The target was Veg protein from Clostridiales bacterium.

Target sequence: MPNQLGRIKSLLSAYQGCMVQLYAIGERNKILDTYGILEGVYPEVFVVQVEQGGYCRKYCYSYSEILTKRVKVTPALPYGRSIG

Starting binder sequence: SLSPKELLEKAEEKIAIAQAEINRALDDPDLSKEEIKKLIEKGEEGGKELLEEIAPEISPEYEDKFNKVVADFKETYRQLREIANQ

The two are predicted to dock like this:
């Protein structure tokens, strides 16, 4: 059943506005491994906003890229809040 | 026939896709500075037209969110123009 994409979207929606780790395999197998805010979860795509050098960079991926493991989004666990 | 919430969500999505394409273009060694500037101009023009198109359909409940989307859009394109001119 093709609802796997809908499940991924629903799981991501729970983290909207939160810090996440973004791991993505781009063109020519370039690796992006960074932290950012899961800014938006939209019908077909989601956006992670990464602050870099005083600029805001937006990275946009489809939910199928998570399903095919080209992109992984993981909630960040800051040590100061959870381990304490 | 779309609700104000759905109109805003679809506009945000289209704008995010265009901005991400520009972000990828900034890192592409095969694109010239001129080509990147044209992508930024096209994306800003298209997003502005889209936001103007949906603005009359935004109900009072979503006015604050719409205004934040417009503000973020303007600031994001200001930064993109600044980066492209470096």

All structures and effects described here were computed from a model of the complex, and none was measured.

## Mutant 1

Mutation of binder Gln19 to Val, in helix 1, was expected to reduce affinity. Glutamine had hydrogen-bonded to target Lys58, whereas the shorter, nonpolar valine only grazed it. The starting design remained the parent.

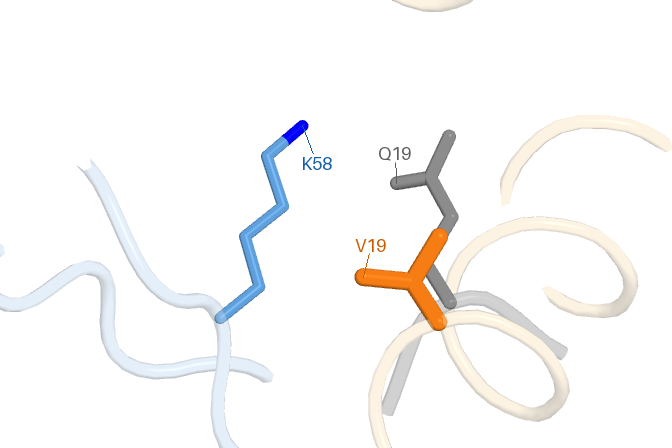
Gln19 to Val beside target Lys58, with the old side chain gray, the new one orange and target residues blue. These views use one predicted model apiece and draw its polar contacts as dashes; some don't hold up in repeat predictions, and the text doesn't count them.

## Mutant 2

Together, Glu9 to Gln, Ala20 to Gly and Ile83 to Val were expected to enhance affinity. Binder residues 9 and 83 still met target Pro43 and Tyr55, respectively, while Gly20 largely gave up alanine's contact with target Cys60. Binder Arg24 gained a salt bridge to target Glu65, although Gln19 lost its hydrogen bond. No single mutation could be credited, and all three entered the new parent.

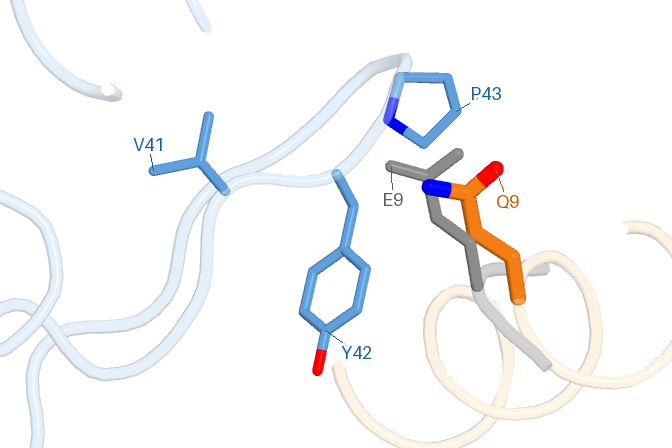
Glu9 to Gln, with target Val41, Tyr42 and Pro43.

## Mutant 3

Replacing Gln79 with Tyr in helix 3 lowered the expected affinity. The ring preserved contact with target Tyr55, but the hydrogen bond to the backbone of target Cys56 disappeared, as did that from binder Gln86 to Tyr55. Aromatic contact apparently did not compensate.

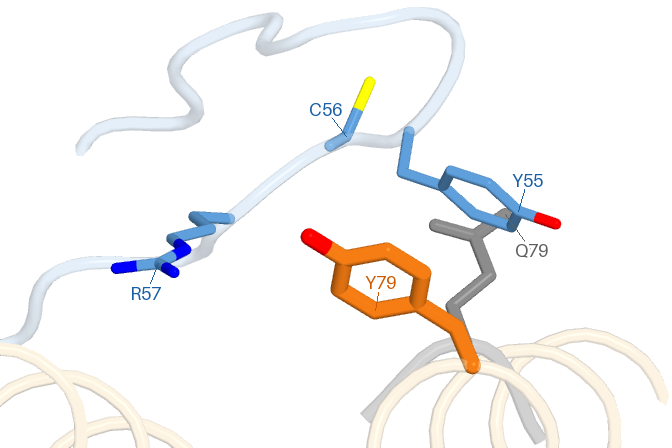
Gln79 to Tyr, with target Tyr55, Cys56 and Arg57.

## Mutant 4

A large reduction in affinity was expected for Glu13 to Lys. This helix 1 glutamate had lain along target Tyr42, Pro43, Glu44 and Val45, hydrogen-bonding to the Glu44 backbone. Lysine, whose side chain cannot accept a hydrogen bond from a backbone amide, retained only Tyr42.

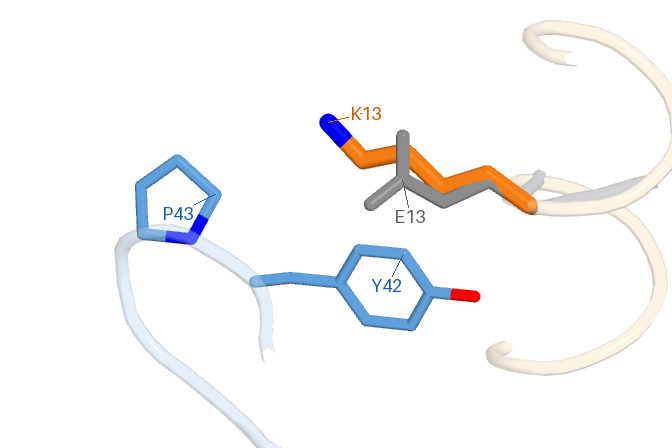
Glu13 to Lys near target Tyr42 and Pro43, with the old binder laid onto the new pose.

## Mutant 5

Asp72 to His, in helix 3, was expected to reduce affinity sharply. A salt bridge to target Lys58 became a hydrogen bond, and binder Gln79 lost its bond to the target backbone. Mostly neutral histidine was probably a poorer partner for the charged lysine.

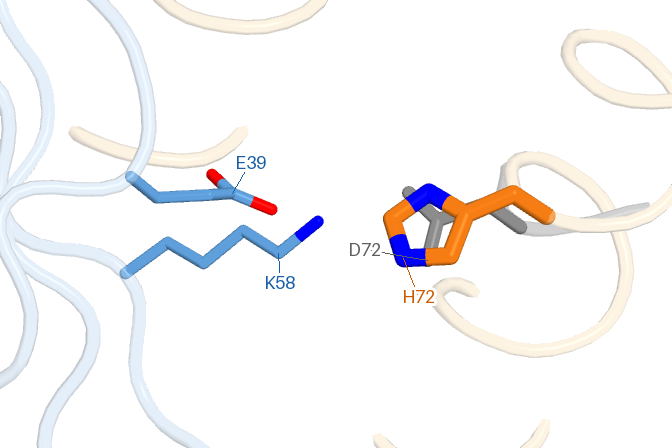
Asp72 to His, with target Glu39 and Lys58.

## Mutant 6

With Glu13 changed to Val, the expected affinity fell steeply. Like lysine, valine touched only target Tyr42, and binder Ile17 also lost contact with target Val45. Both substitutions suggested that this target loop favored glutamate's combination of reach and hydrogen-bond acceptors.

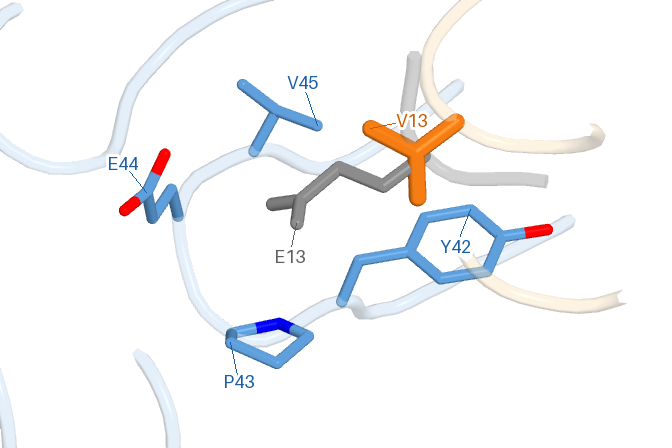
Glu13 to Val, with target Tyr42, Pro43, Glu44 and Val45.

## Mutant 7

Combining Glu12 to Asn, Asp27 to Ser and Asp30 to Asn was expected to reduce affinity greatly. Binder Asn12 stayed against target Tyr42, but Ser27 lost the salt bridge to target Arg57 and the hydrogen bond to target Tyr59. In the loop after helix 1, Asn30 gave up a salt bridge to target Arg28. Removing both charge pairs was a plausible cause, though the mutations were not separated here.

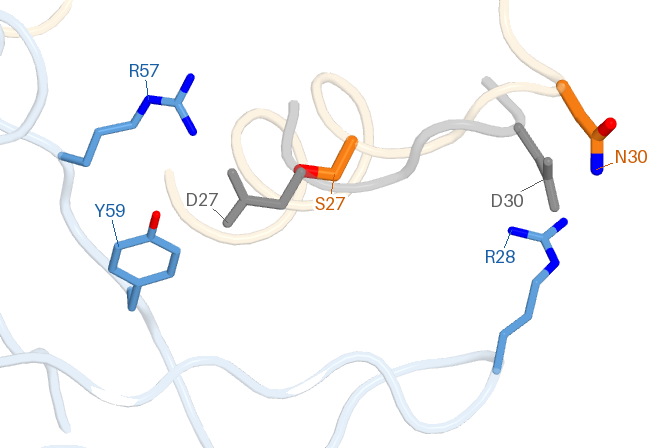
Asp27 to Ser and Asp30 to Asn, with target Arg28, Arg57 and Tyr59.

## Mutant 8

For Gly20 to Glu, the expected loss of affinity was large, and the binder could not be placed reliably. Glycine had sat in light contact with target Lys58 and Cys60, so a long, charged side chain may have had no room between helix 1 and that strand.

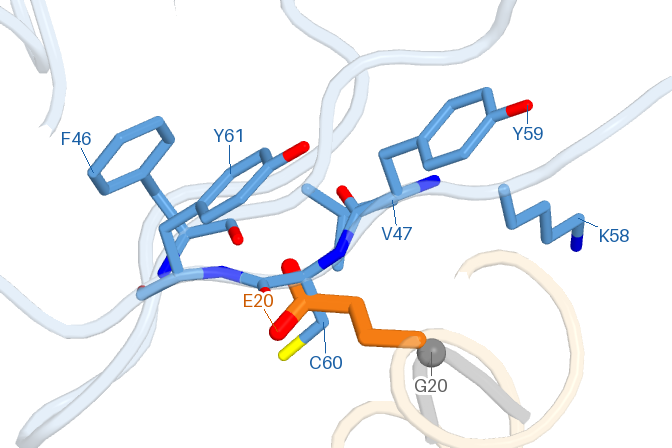
Gly20 to Glu laid onto the parent's pose, with target Phe46, Val47 and Lys58 through Tyr61.

## Mutant 9

Ile17 to Leu, Gln79 to Met and Val83 to Ser were jointly expected to reduce affinity substantially. In the parent, Ile17 had rested against target Val45, and the other two against target Tyr55. The modelled binding arrangement was too uncertain to reveal new contacts or implicate any one mutation.

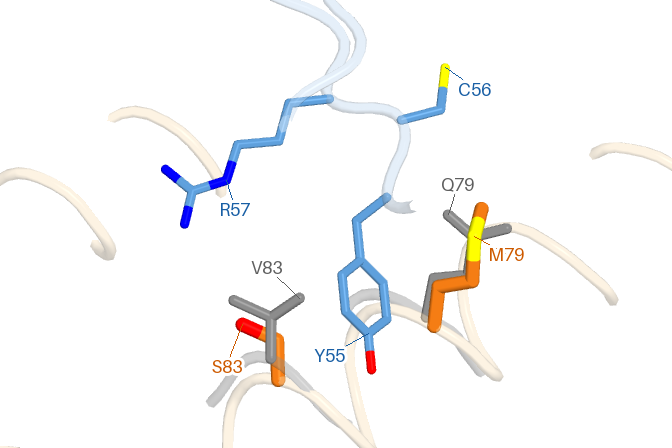
Gln79 to Met and Val83 to Ser, with target Tyr55, Cys56 and Arg57.

## Mutant 10

Shortening Gln9 to Asn left the expected affinity essentially unchanged. Contact with target Pro43 gave way to a faint touch on Tyr42 and Pro43, suggesting that close packing here mattered little. The parent was retained.

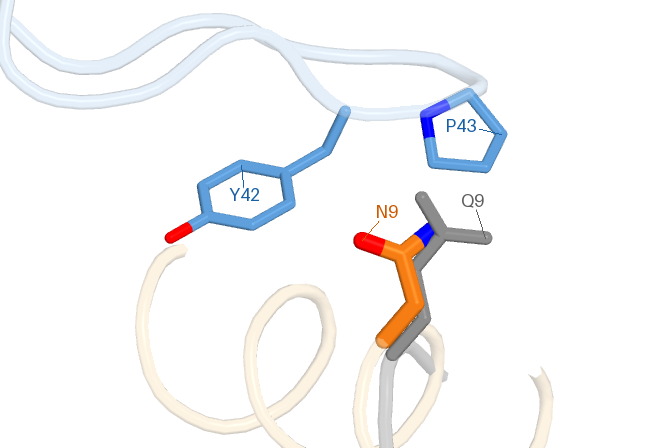
Gln9 to Asn, with target Tyr42 and Pro43.

## Mutant 11

Asp27 to Tyr was expected to reduce affinity markedly. The ring lay against target Tyr59 but replaced both the hydrogen bond to that residue and the salt bridge to target Arg57. Binder Asn23 and Leu26 also stopped packing against Arg57, suggesting that aspartate helped seat this end of the helix.

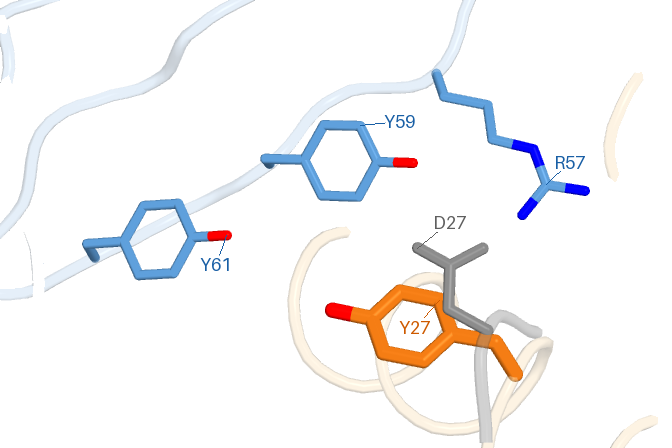
Asp27 to Tyr, with target Arg57, Tyr59 and Tyr61.

## Mutant 12

Mutating Gln9 to Glu, the starting residue, was expected to enhance affinity, and this mutant became the parent. Both side chains contacted target Pro43, so the contacts offered no explanation. The result implied that the gain in mutant 2 had come from Gly20, Val83 or both.

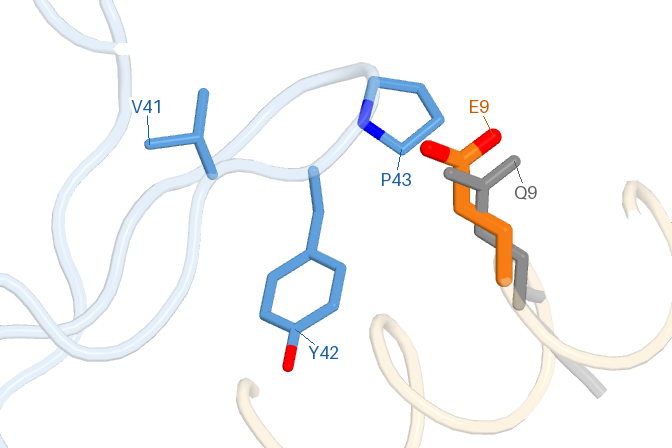
Gln9 to Glu, with target Val41, Tyr42 and Pro43.

## Mutant 13

The expected affinity dropped sharply when Asp27 was changed to Ala. Alanine made no lasting contact, whereas aspartate had engaged target Lys30, Arg57 and Tyr59. Binder Asn23 and Leu26 again lost packing against Arg57. Small and bulky replacements had now both fared poorly, pointing to the carboxylate as the important feature.

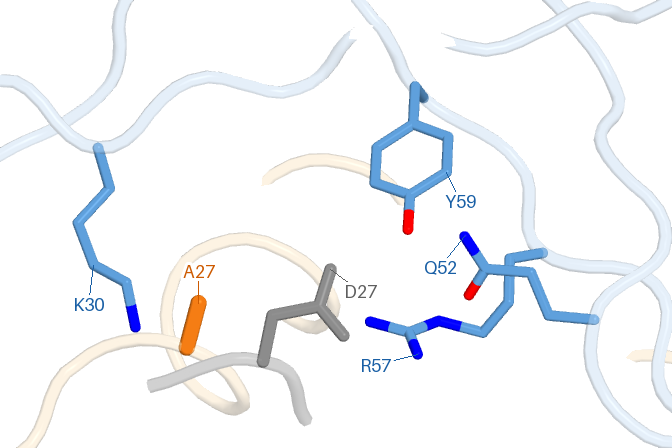
Asp27 to Ala, with target Lys30, Gln52, Arg57 and Tyr59.

## Mutant 14

Glu12 to Asp, in helix 1, was expected to reduce affinity. Aspartate kept the contact with target Tyr42 and added a hydrogen bond to it, while binder Thr76 lost contact with target Lys58. The local contacts did not account for the decline.

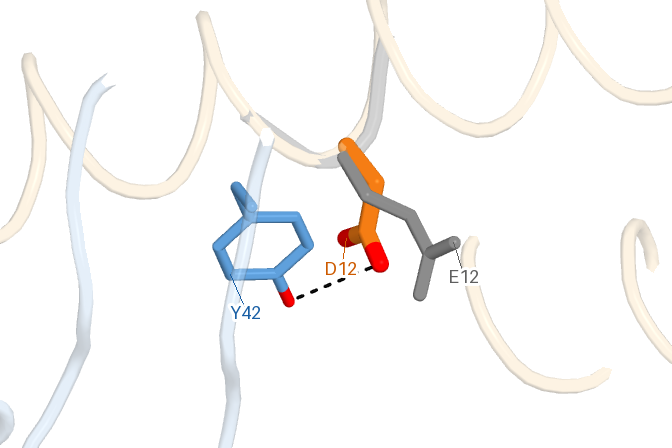
Glu12 to Asp, with target Tyr42.

## Mutant 15

Lower affinity was expected for Gln19 to Ala. Both residues only brushed target Lys58, though binder Thr76 again lost contact with it. Glutamine was thus preferred to both valine and alanine, but its hydrogen bond, absent in this parent, could not be the whole reason.

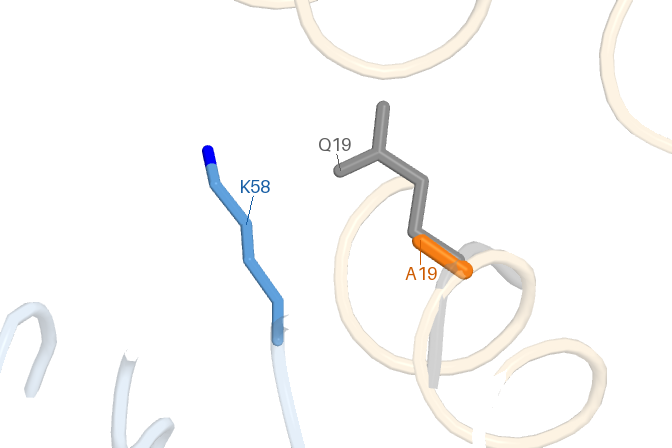
Gln19 to Ala, with target Lys58.

## Mutant 16

Lengthening Asp27 to Glu was expected to reduce affinity, though less than tyrosine or alanine had. The bonds to target Arg57 and Tyr59 survived, but a backbone hydrogen bond involving target Lys30 was lost, along with binder Asn23's packing against target Lys58. Charge seemed to matter most, with aspartate's length fitting better.

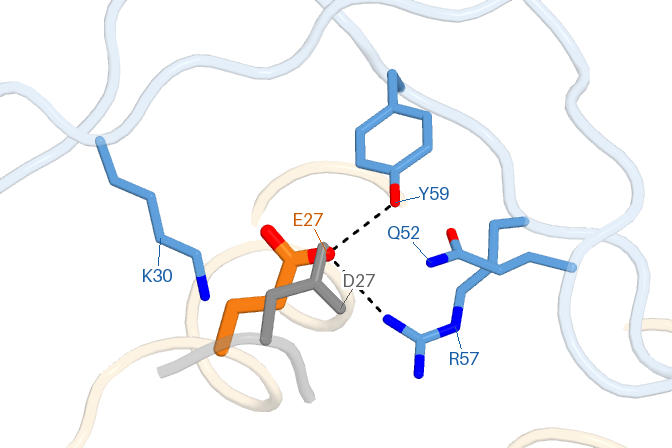
Asp27 to Glu, with target Lys30, Gln52, Arg57 and Tyr59.

## Mutant 17

Changing Lys37 to Leu in helix 2 raised the expected affinity, and the mutation was carried into the parent. Neither residue made sustained contact with the target, and a few contacts elsewhere disappeared, including binder Asp27's hydrogen bond to target Tyr59. An effect on the binder's own fold was possible, but the interface did not explain the gain.

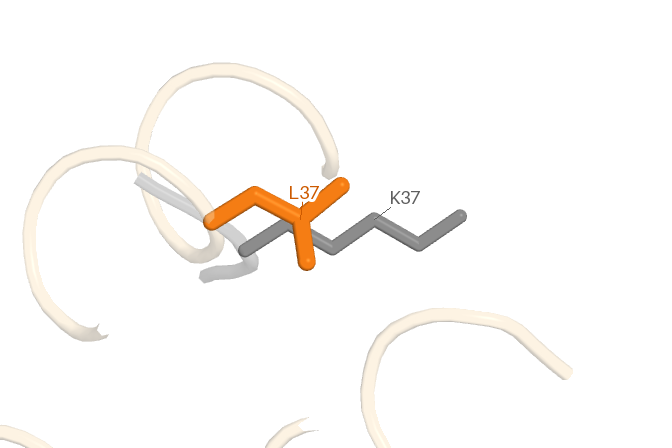
Lys37 to Leu, with no target residue close enough to be drawn.

## Mutant 18

Ala16 to Tyr was expected to reduce affinity greatly. Alanine had touched only target Tyr42, while tyrosine also reached target Val47 and Lys58. Binder Asn23 and Thr76 both lost packing against Lys58, so the bulky ring may have disturbed the seating of helix 1 despite its added contacts.

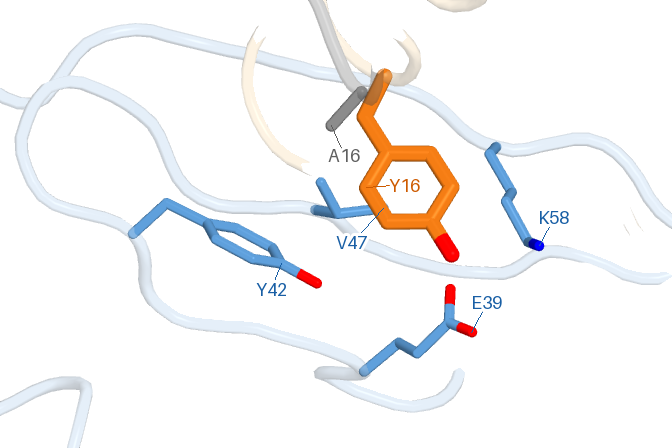
Ala16 to Tyr, with target Glu39, Tyr42, Val47 and Lys58.

## Mutant 19

Truncating Ile17 to Ala brought a large fall in expected affinity. Isoleucine's contact with target Val45 gave way to a marginal one with target Cys60, and binder Ala16 lost contact with target Tyr42. New contacts from binder Asn23 and Arg24 apparently did not offset the missing hydrophobic packing.

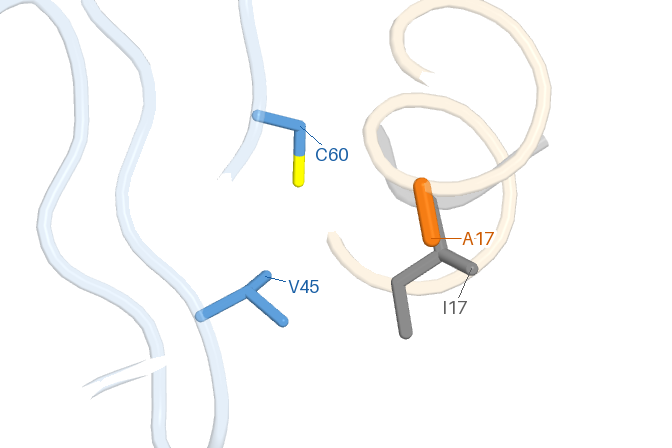
Ile17 to Ala, with target Val45 and Cys60.

## Final design

Mutant 17 was the best design overall, combining Ala20 to Gly, Lys37 to Leu and Ile83 to Val. Its interface was modelled with confidence, and its expected affinity was far above that of the starting design.

Final binder sequence: SLSPKELLEKAEEKIAIAQGEINRALDDPDLSKEEILKLIEKGEEGGKELLEEIAPEISPEYEDKFNKVVADFKETYRQLREVANQ

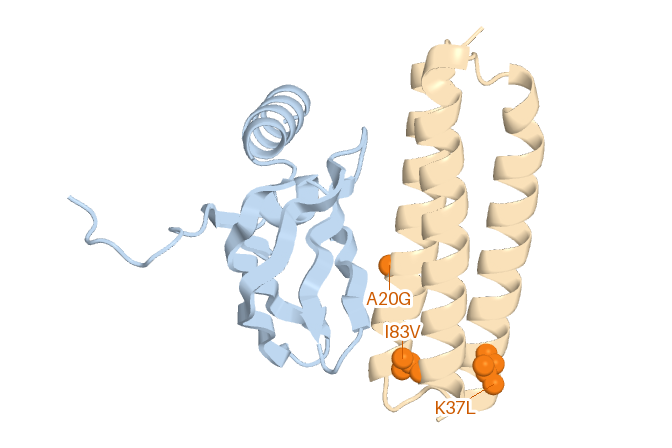
The final complex, with the target pale blue, the binder pale orange and side chains differing from the start as orange spheres.

The predictions favored an interface carried mainly by binder helix 1, with Glu13 bonding to the backbone of target Glu44 and Val45, hydrophobic Ile17 against target Val45, and Asp27 paired with target Arg57. Small residues suited binder positions 16 and 20, and glutamate was preferred at 9 and 12. Binder Asn23 and Arg24 bonded to the target backbone, Asp30 paired with target Arg28, and Val83 met target Tyr55, although none was tested alone. Gln19, Asp72 and Gln79 were also worth keeping, despite being absent from the final model's main contacts. The predictions disfavored replacing Glu13, removing the negative charge at 27 or 72, truncating Ile17, and adding bulk at 16 or 20.